# Mutating a minibinder against carbonic anhydrase

The target is a carbonic anhydrase from Lactobacillaceae.

Target sequence: MQHLDYSQQDTWRQADDTPFQSPIDINQQQSKPVMASAMTLTFQGQTTYDDRIVGEQFLVNGTLQLDGETWQLERFHFHDGAEHLIDGQRHDAEIHFVCRQGERVLVLAVLADVASDVTSTPIQAILNGPVAAQTLVGLLPTDRAYFRYVGSLTTPPLGQDVTWLVLAQPIGMTAADTALLHARYPENYRDVQALAGREILYVSGKK

Starting binder: SRRIARMLARAKEDPALARRVLRNALEDLEILRQLRRAGRRRRLSRAERRFLDDAEEHVEGIIRSLDDQ

Computed backbone of the complex, before any changes:
Amino acid sequence: MQHLDYSQQDTWRQADDTPFQSPIDINQQQSKPVMASAMTLTFQGQTTYDDRIVGEQFLVNGTLQLDGETWQLERFHFHDGAEHLIDGQRHDAEIHFVCRQGERVLVLAVLADVASDVTSTPIQAILNGPVAAQTLVGLLPTDRAYFRYVGSLTTPPLGQDVTWLVLAQPIGMTAADTALLHARYPENYRDVQALAGREILYVSGKK
Amino acid sequence: SRRIARMLARAKEDPALARRVLRNALEDLEILRQLRRAGRRRRLSRAERRFLDDAEEHVEGIIRSLDDQ
């Protein structure tokens, strides 16, 4: 399957698309702290590989429990080079867990960086075949604090009204992990978009 | 694609997964239409439109067949 050409990303946006686009550069000092809330992502079954024009997707069942609401996990995927910036910094990778509640879309984003004290992650196993749901817990940081804002999908059709949860704590990964992501789909990140007056909330993790 | 053919073979064992893959295929076809309109020419050829319309109709027919089970 031929993937999107990110060198042509300036052609993706149409004149009538929402001004509230993603990704963004999250300025931590400008975020508004709000009351801590519970967030729990669980996985079920095993992964199924689905190579789409938007990139390699890993289909998996699961739920995101968020403030008394249930969202259904549908898939996750990787970006070589993070899409969201934190205080202008690009992390080494970003993982998107795409969840749905009826027609509403939520993406939980996990930032990742190469760390010398990390010896293994699930990433290579995930890329090489189906993995059981228990394996996926290793893609999540222990601290569940996150930034919340409303944006878009980051690939065509750039769908609007996406709830973004960007976890504040990155996970570590190995240099071999980044080499694998780079070999499979290098630099598949969209440039940051204007905040356009949007508010970014910071939600501390409870418990 | 070969992934779609594989999912047809699995349809009775995991119909919800098969529906998800097929609906994702429909999304990919719509993405292709949008990218071709936005490209250098701004218009799809008659042959390109027919190919995409035929592929979409085929996938939708498979989804409808799964829903009837």
């Amino acid at each position: 399957m031929q993937h999107l050409d990110y060198s042509q990303q300036d052609t993706w946006r149409q004149a009538d698309d929402t001004p509230f686009q993603s990704p963004i550069d999250i300025n931590q000092q400008q975020s508004k702290p709000v009351m801590a809330s519970a967030m729990t992502l669980t996985f079920q079954g095993q992964t199924t590989y689905d190579d789409r024009i938007v990139g390699e997707q890993f289909l998996v069942n699961g739920t995101l429990q968020l403030d008394g609401e249930t969202w259904q996990l549908e898939r996750f995927h990787f970006h070589d080079g993070a899409e969201h910036l934190i205080d202008g910094q690009r992390h080494d990778a970003e993982i998107h867990f795409v969840c749905r509640q009826g027609e509403r879309v939520l993406v939980l984003a996990v930032l990742a960086d190469v760390a010398s004290d990390v010896t293994s992650t699930p990433i290579q196993a995930i890329l090489n075949g189906p993995v059981a749901a228990q394996t996926l817990v290793g893609l999540l940081p222990t601290d569940r604090a996150y930034f919340r804002y409303v944006g878009s999908l980051t690939t065509p059709p750039l769908g609007q009204d996406v709830t973004w949860l960007v976890l504040a704590q990155p996970i570590g990964m190995t240099a071999a992990d980044t080499a694998l992501l780079h070999a499979r789909y290098p630099e598949n990140y969209r440039d940051v978009q204007a905040l356009a007056g949007r508010e970014i909330l910071y939600v501390s993790g409870k418990k | 694609s070969r992934r779609i053919a594989r999912m047809l073979a699995r349809a009775k064992e995991d119909p919800a997964l098969a529906r998800r893959v097929l609906r994702n295929a429909l999304e990919d076809l719509e993405i292709l239409r949008q990218l071709r309109r936005a490209g250098r020419r701004r218009r799809l050829s008659r042959a390109e439109r027919r190919f995409l319309d035929d592929a979409e109709e085929h996938v939708e027919g498979i989804i409808r067949s799964l829903d009837d089970q």

All structures here are computer models, and every effect on binding is predicted from them rather than measured.

## R3K/A18G/N24Q

In the starting binder, R3 forms a salt bridge with target D50, N24 rests against target R52, and A18 has no steady partner. The mutant is predicted to bind more weakly, so the start remains the working design. Q24 still meets R52, but K3 only grazes target M1 and D51. The lost salt bridge may matter, as may glycine's tendency to loosen a helix.

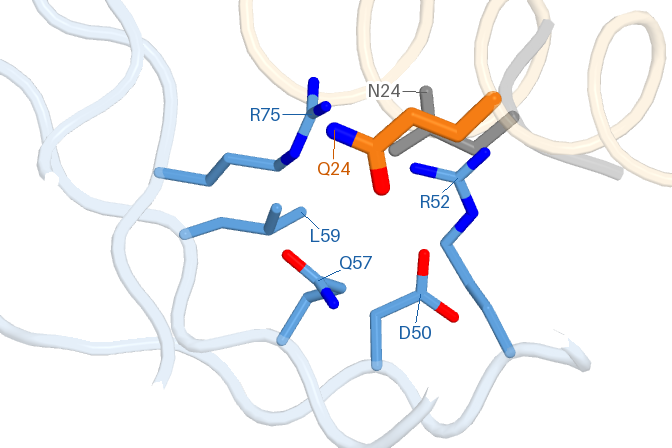
N24Q beside target D50, R52 and R75, with the old side chain gray, the new one orange and target residues blue. Only one of the repeated predictions is pictured each time, with dashes for its possible hydrogen bonds; the discussion ignores those that don't recur across predictions.

## R6E/V21M/D54E

Binder V21 brushes target D50 and L59, while R6 and D54 make no lasting contact. Predicted affinity is about unchanged, and the mutations are not kept. The longer M21 lies more fully against both target residues, but this contact brings no evident net gain.

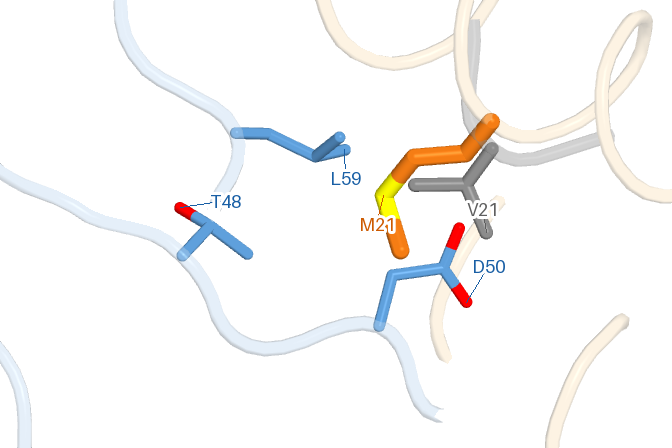
V21M near target T48, D50 and L59.

## R3L/D28L

Leucine replaces two charged binder residues: R3, paired with target D50, and D28, which pairs with target R52 and touches I53. Predicted affinity falls sharply, and the design is dropped. It cannot be placed reliably on the target, plausibly because leucine can form neither salt bridge.

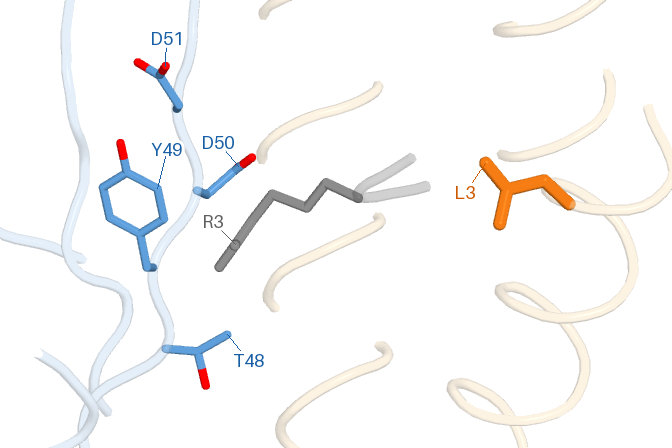
R3L laid onto the earlier design's pose, near target Y49, D50 and D51.

## N24E/D28I/I31A

Binder N24 and D28 both meet target R52, and I31 nestles against target I53, P156 and P157. These mutations are predicted to weaken binding greatly and are discarded. No dependable arrangement emerges. Removing the charge at 28 and shrinking the nonpolar side chain at 31 could both contribute.

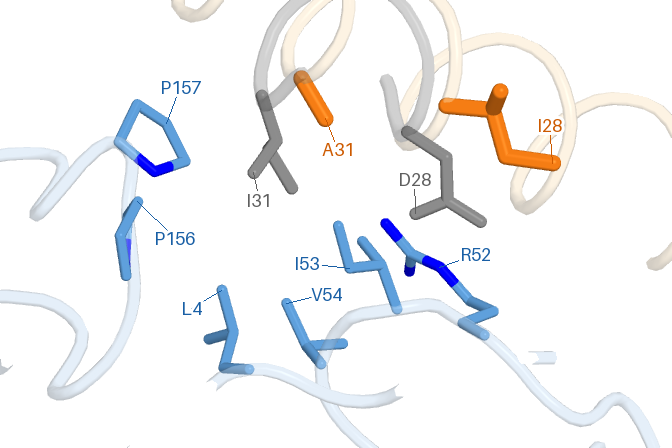
I31A and D28I overlaid on the earlier pose, with target R52, I53, P156 and P157.

## N24E/D28Q/I31M

The same binder positions, facing target R52, I53 and the two prolines, now receive glutamate, glutamine and methionine. The predicted effect is strongly negative, and the working design stands. The new contacts are uncertain, but an acid at 24 apparently cannot compensate for changing D28 and I31, even when 28 stays polar and 31 hydrophobic.

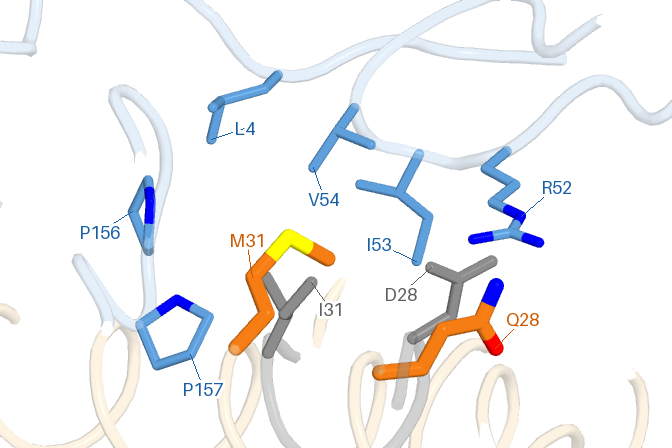
I31M and D28Q beside target R52, I53, P156 and P157.

## R3Q/L17V/L35F

Binder R3 pairs with target D50, L17 lies against target T48 and L59, and L35 touches target L4. This design is predicted to bind more weakly and is set aside.

Q3 has no steady partner, and the shorter V17 only skims the surface. F35 reaches target L4 and W12, and binder D14, N24 and D28 gain hydrogen bonds. The losses at 3 and 17 may outweigh these additions.

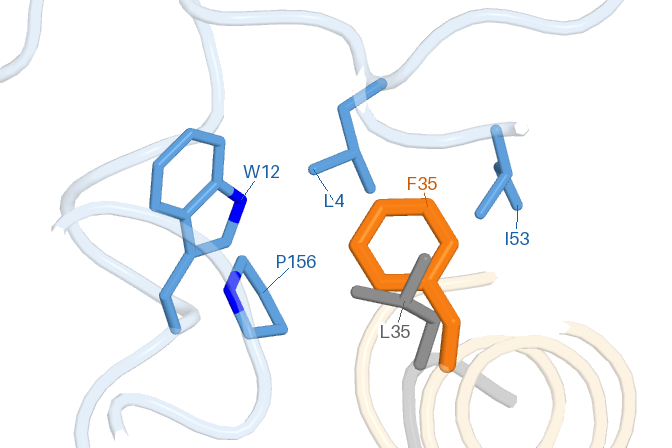
L35F among target L4, W12, I53 and P156.

## D28R/I31F/L32K

Binder D28, I31 and L32 all touch target I53, with D28 also bridging to target R52. A large fall in predicted affinity rules the design out, and its position on the target is unresolved. Arginine at 28 would probably repel R52, while a bulky ring and a charged lysine may fit poorly around I53.

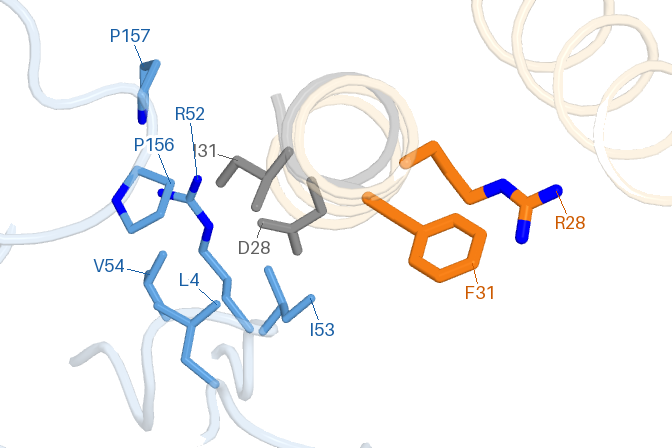
D28R and I31F placed on the earlier pose, near target R52, I53 and P156.

## R3L/L35F

This pair alters binder R3, the partner of target D50, and L35, the neighbor of target L4. Binding is predicted to weaken, so neither mutation is kept. The model offers no trustworthy contacts, though leucine cannot preserve the salt bridge. The penalty is smaller than for R3L/D28L, suggesting that D28L is less tolerable than L35F.

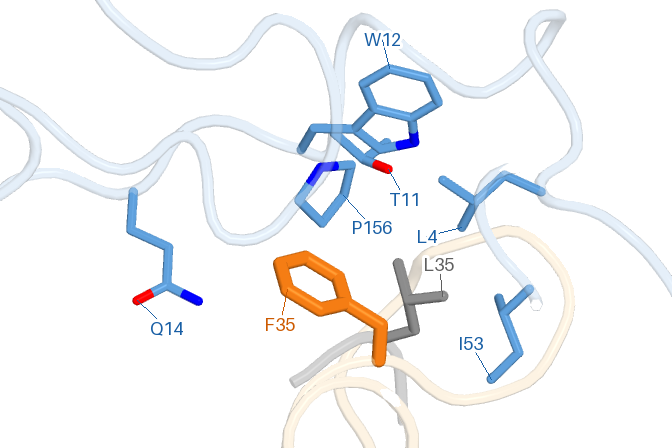
L35F near target L4, T11, W12 and Q14.

## R3K/E27K/I31R

Binder R3 and E27 form salt bridges with target D50 and R52, respectively, and I31 covers target I53 and the prolines. The mutant is predicted to bind far more weakly and is dropped. Its placement is uncertain. Likely burdens are a positive charge facing R52 and another on a nonpolar patch.

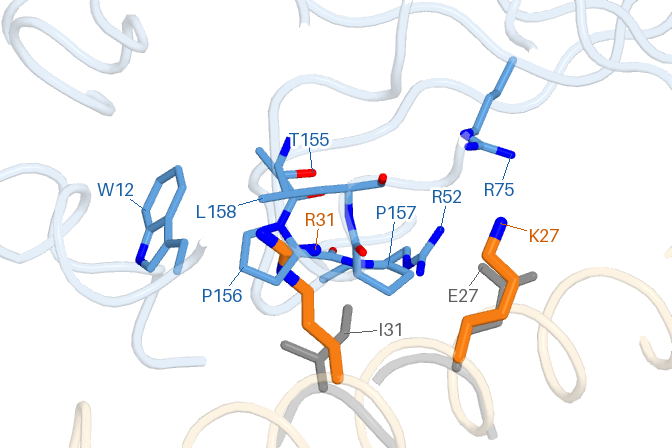
I31R and E27K laid onto the earlier pose, with target R52, R75, P156 and P157.

## R3N/I31V

Shorter side chains replace binder R3, opposite target D50, and I31, against target I53, P156 and P157. Predicted affinity falls, leaving the working design as it is. No reliable complex shows why, but asparagine lacks arginine's charge and valine offers less hydrophobic surface than isoleucine.

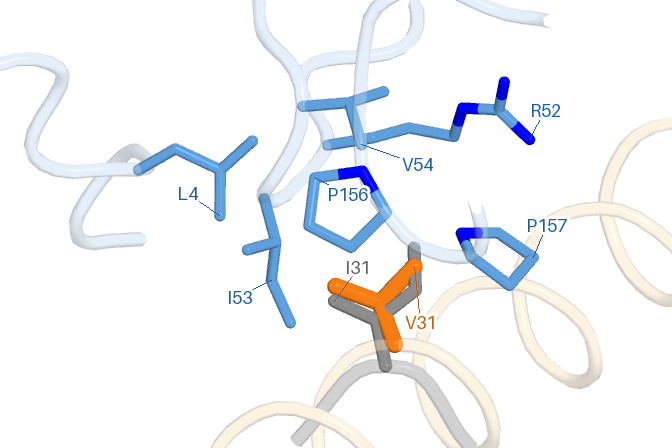
I31V beside target I53, P156 and P157.

## R3G/R20I/D28W

Binder R20 hydrogen-bonds to target N61 and the backbone of target E74, while R3 and D28 supply salt bridges. The predicted effect is large and negative, and none of the mutations is retained. The binder finds no well-defined position, perhaps because none of the new side chains can reproduce those polar links.

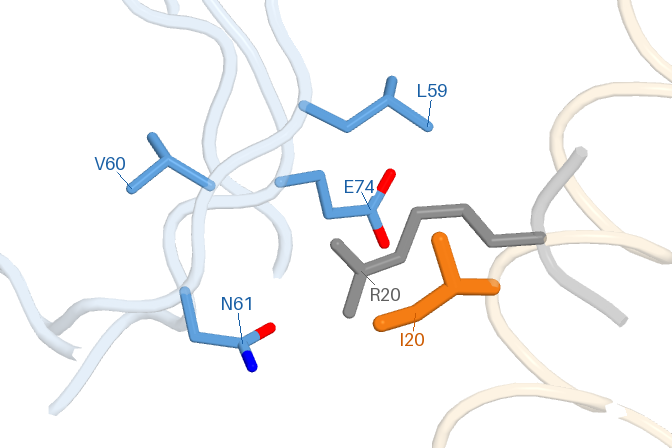
R20I near target V60, N61 and E74.

## I31Q/A38S

Binder I31 sits on target I53 and the proline pair, whereas A38 scarcely reaches target T11. Together the mutations are predicted to weaken binding severely, and both are rejected. The new contacts cannot be assigned. A polar amide on a hydrophobic patch is a plausible cause, although I31Q is not tested alone.

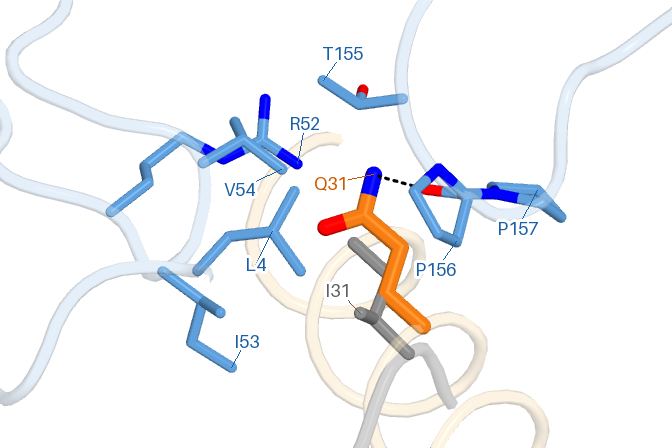
I31Q among target I53, V54, P156 and P157.

## I4T/N24F/H58F

Binder N24 touches target R52, while I4 and H58 have no steady partners. This design is predicted to bind much more tightly and becomes the working design.

F24 lies against target R52 and R75, F58 meets target M1, and T4 makes no lasting contact. Aromatic rings suit the flat, charged ends of arginines and the nonpolar side chain of methionine, so either phenylalanine could contribute.

Binder R3 trades its salt bridge for a hydrogen bond to the backbone of target L127, close to the like charge of target R184. Binder Q34 bonds to the backbone of target W12, E27 loses its salt bridge, and D28 leaves target I53. The bridges at 3 and 27 thus seem dispensable in this setting.

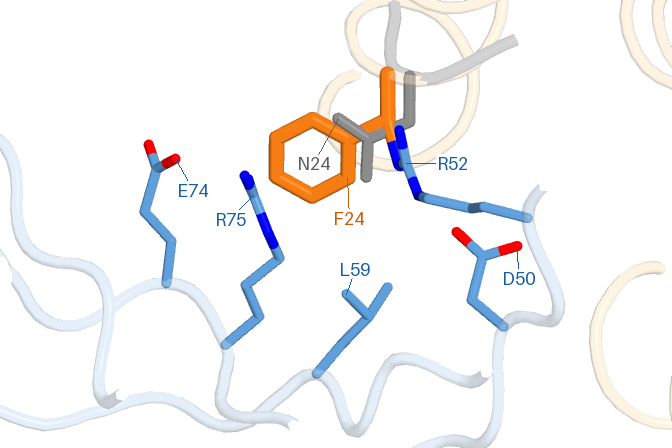
N24F with target R52, L59, E74 and R75.

## D28Q/R41Q/F51Q

In the working design, D28 pairs with target R52, R41 grazes target Q14, and F51 rests on target Q2 and H3. Predicted affinity drops steeply, and the three glutamines are discarded. The complex is too uncertain to read, but losing the acid, the ring or both could explain the drop.

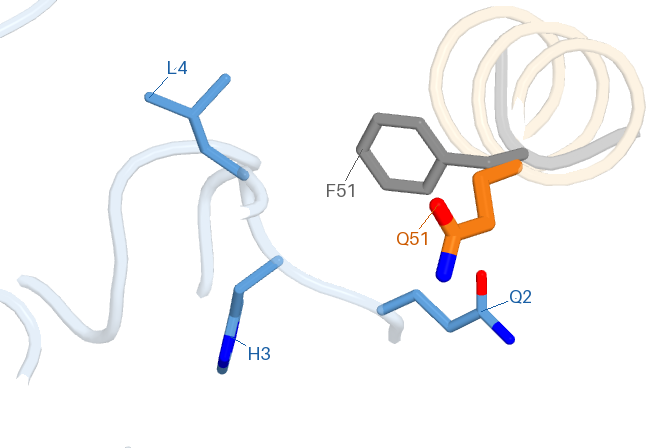
F51Q overlaid on the earlier pose, near target Q2, H3 and L4.

## R6E/V21A

Binder R6 has no steady contact, and V21 lightly touches target D50, R52 and L59. The pair is predicted to strengthen binding and joins the working design.

E6 hydrogen-bonds to the backbone of target Y49 and touches target P130, while A21 stays in marginal contact. Binder M7 settles against target D50, and Q34 loses its backbone bond. Binder R3 switches from target L127 to D51, leaving R184 and possibly easing repulsion. R6E brought no predicted gain alongside V21M/D54E, so any benefit may depend on a small residue at 21.

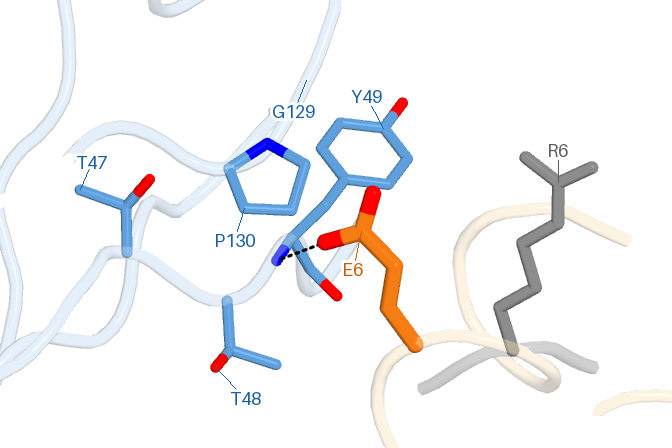
R6E beside target T48, Y49 and P130.

## E56Q/I62K/D67R

E56, I62 and D67 lie in the binder's third helix, none in steady contact with the target. Predicted affinity rises, and all three mutations are carried forward.

K62 forms a salt bridge with target D50 and a hydrogen bond to the backbone of target D51, while Q56 and R67 remain without partners. Binder M7 gains contact with target Y49, E6 loses its hydrogen bond, and R3 returns to target L127 and R184. The lysine offers the most direct explanation, but the binder's more positive overall charge could also matter.

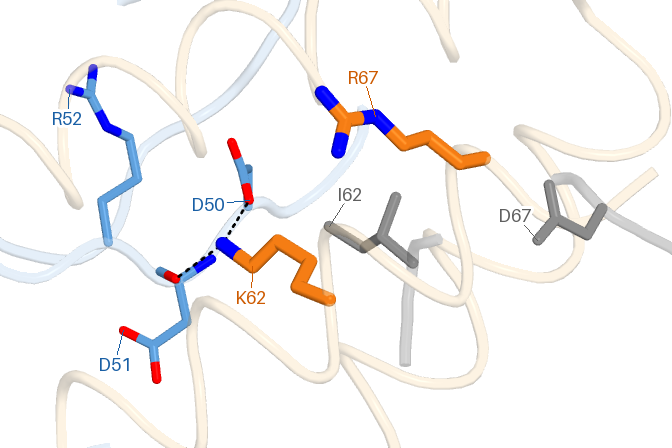
I62K and D67R with target D50, D51 and R52, the earlier binder laid onto the variant's pose.

## What the predictions favor

The best design carries I4T/R6E/V21A/N24F/E56Q/H58F/I62K/D67R. It has a confidently modelled interface and is predicted to bind far more tightly than the start.

Final binder: SRRTAEMLARAKEDPALARRALRFALEDLEILRQLRRAGRRRRLSRAERRFLDDAQEFVEGKIRSLRDQ

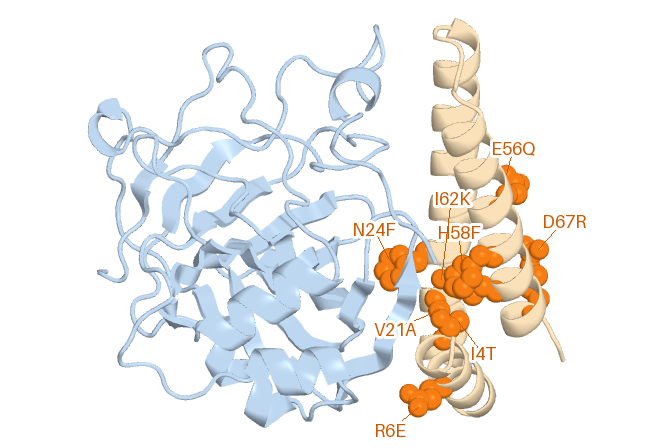
The final complex, with the target pale blue, the binder pale orange and side chains that differ from the start as orange spheres.

The binder's second helix carries much of the interface. The predictions favor aspartate at 28 facing target R52, which E27 also pairs with in the final model. They favor aliphatic side chains at 31 and 32 around target I53, with isoleucine at 31 also covering target P156 and P157. Leucine at 17 suits target T48 and L59, and arginine at 20 supplies hydrogen bonds to target N61 and nearby backbone.

Around this core, the favored designs put aromatic rings at 24, against target R52 and R75, and at 51 and 58, against the target's first few residues. They keep arginine at 3, although its partner varies, and the best combines a small residue at 21 with lysine at 62 opposite target D50.

These preferences are inferred from mutations made in groups. Within that limit, the predictions argue against removing the acid at 28, changing the size or polarity of I31, and pointing positive charge at target R52.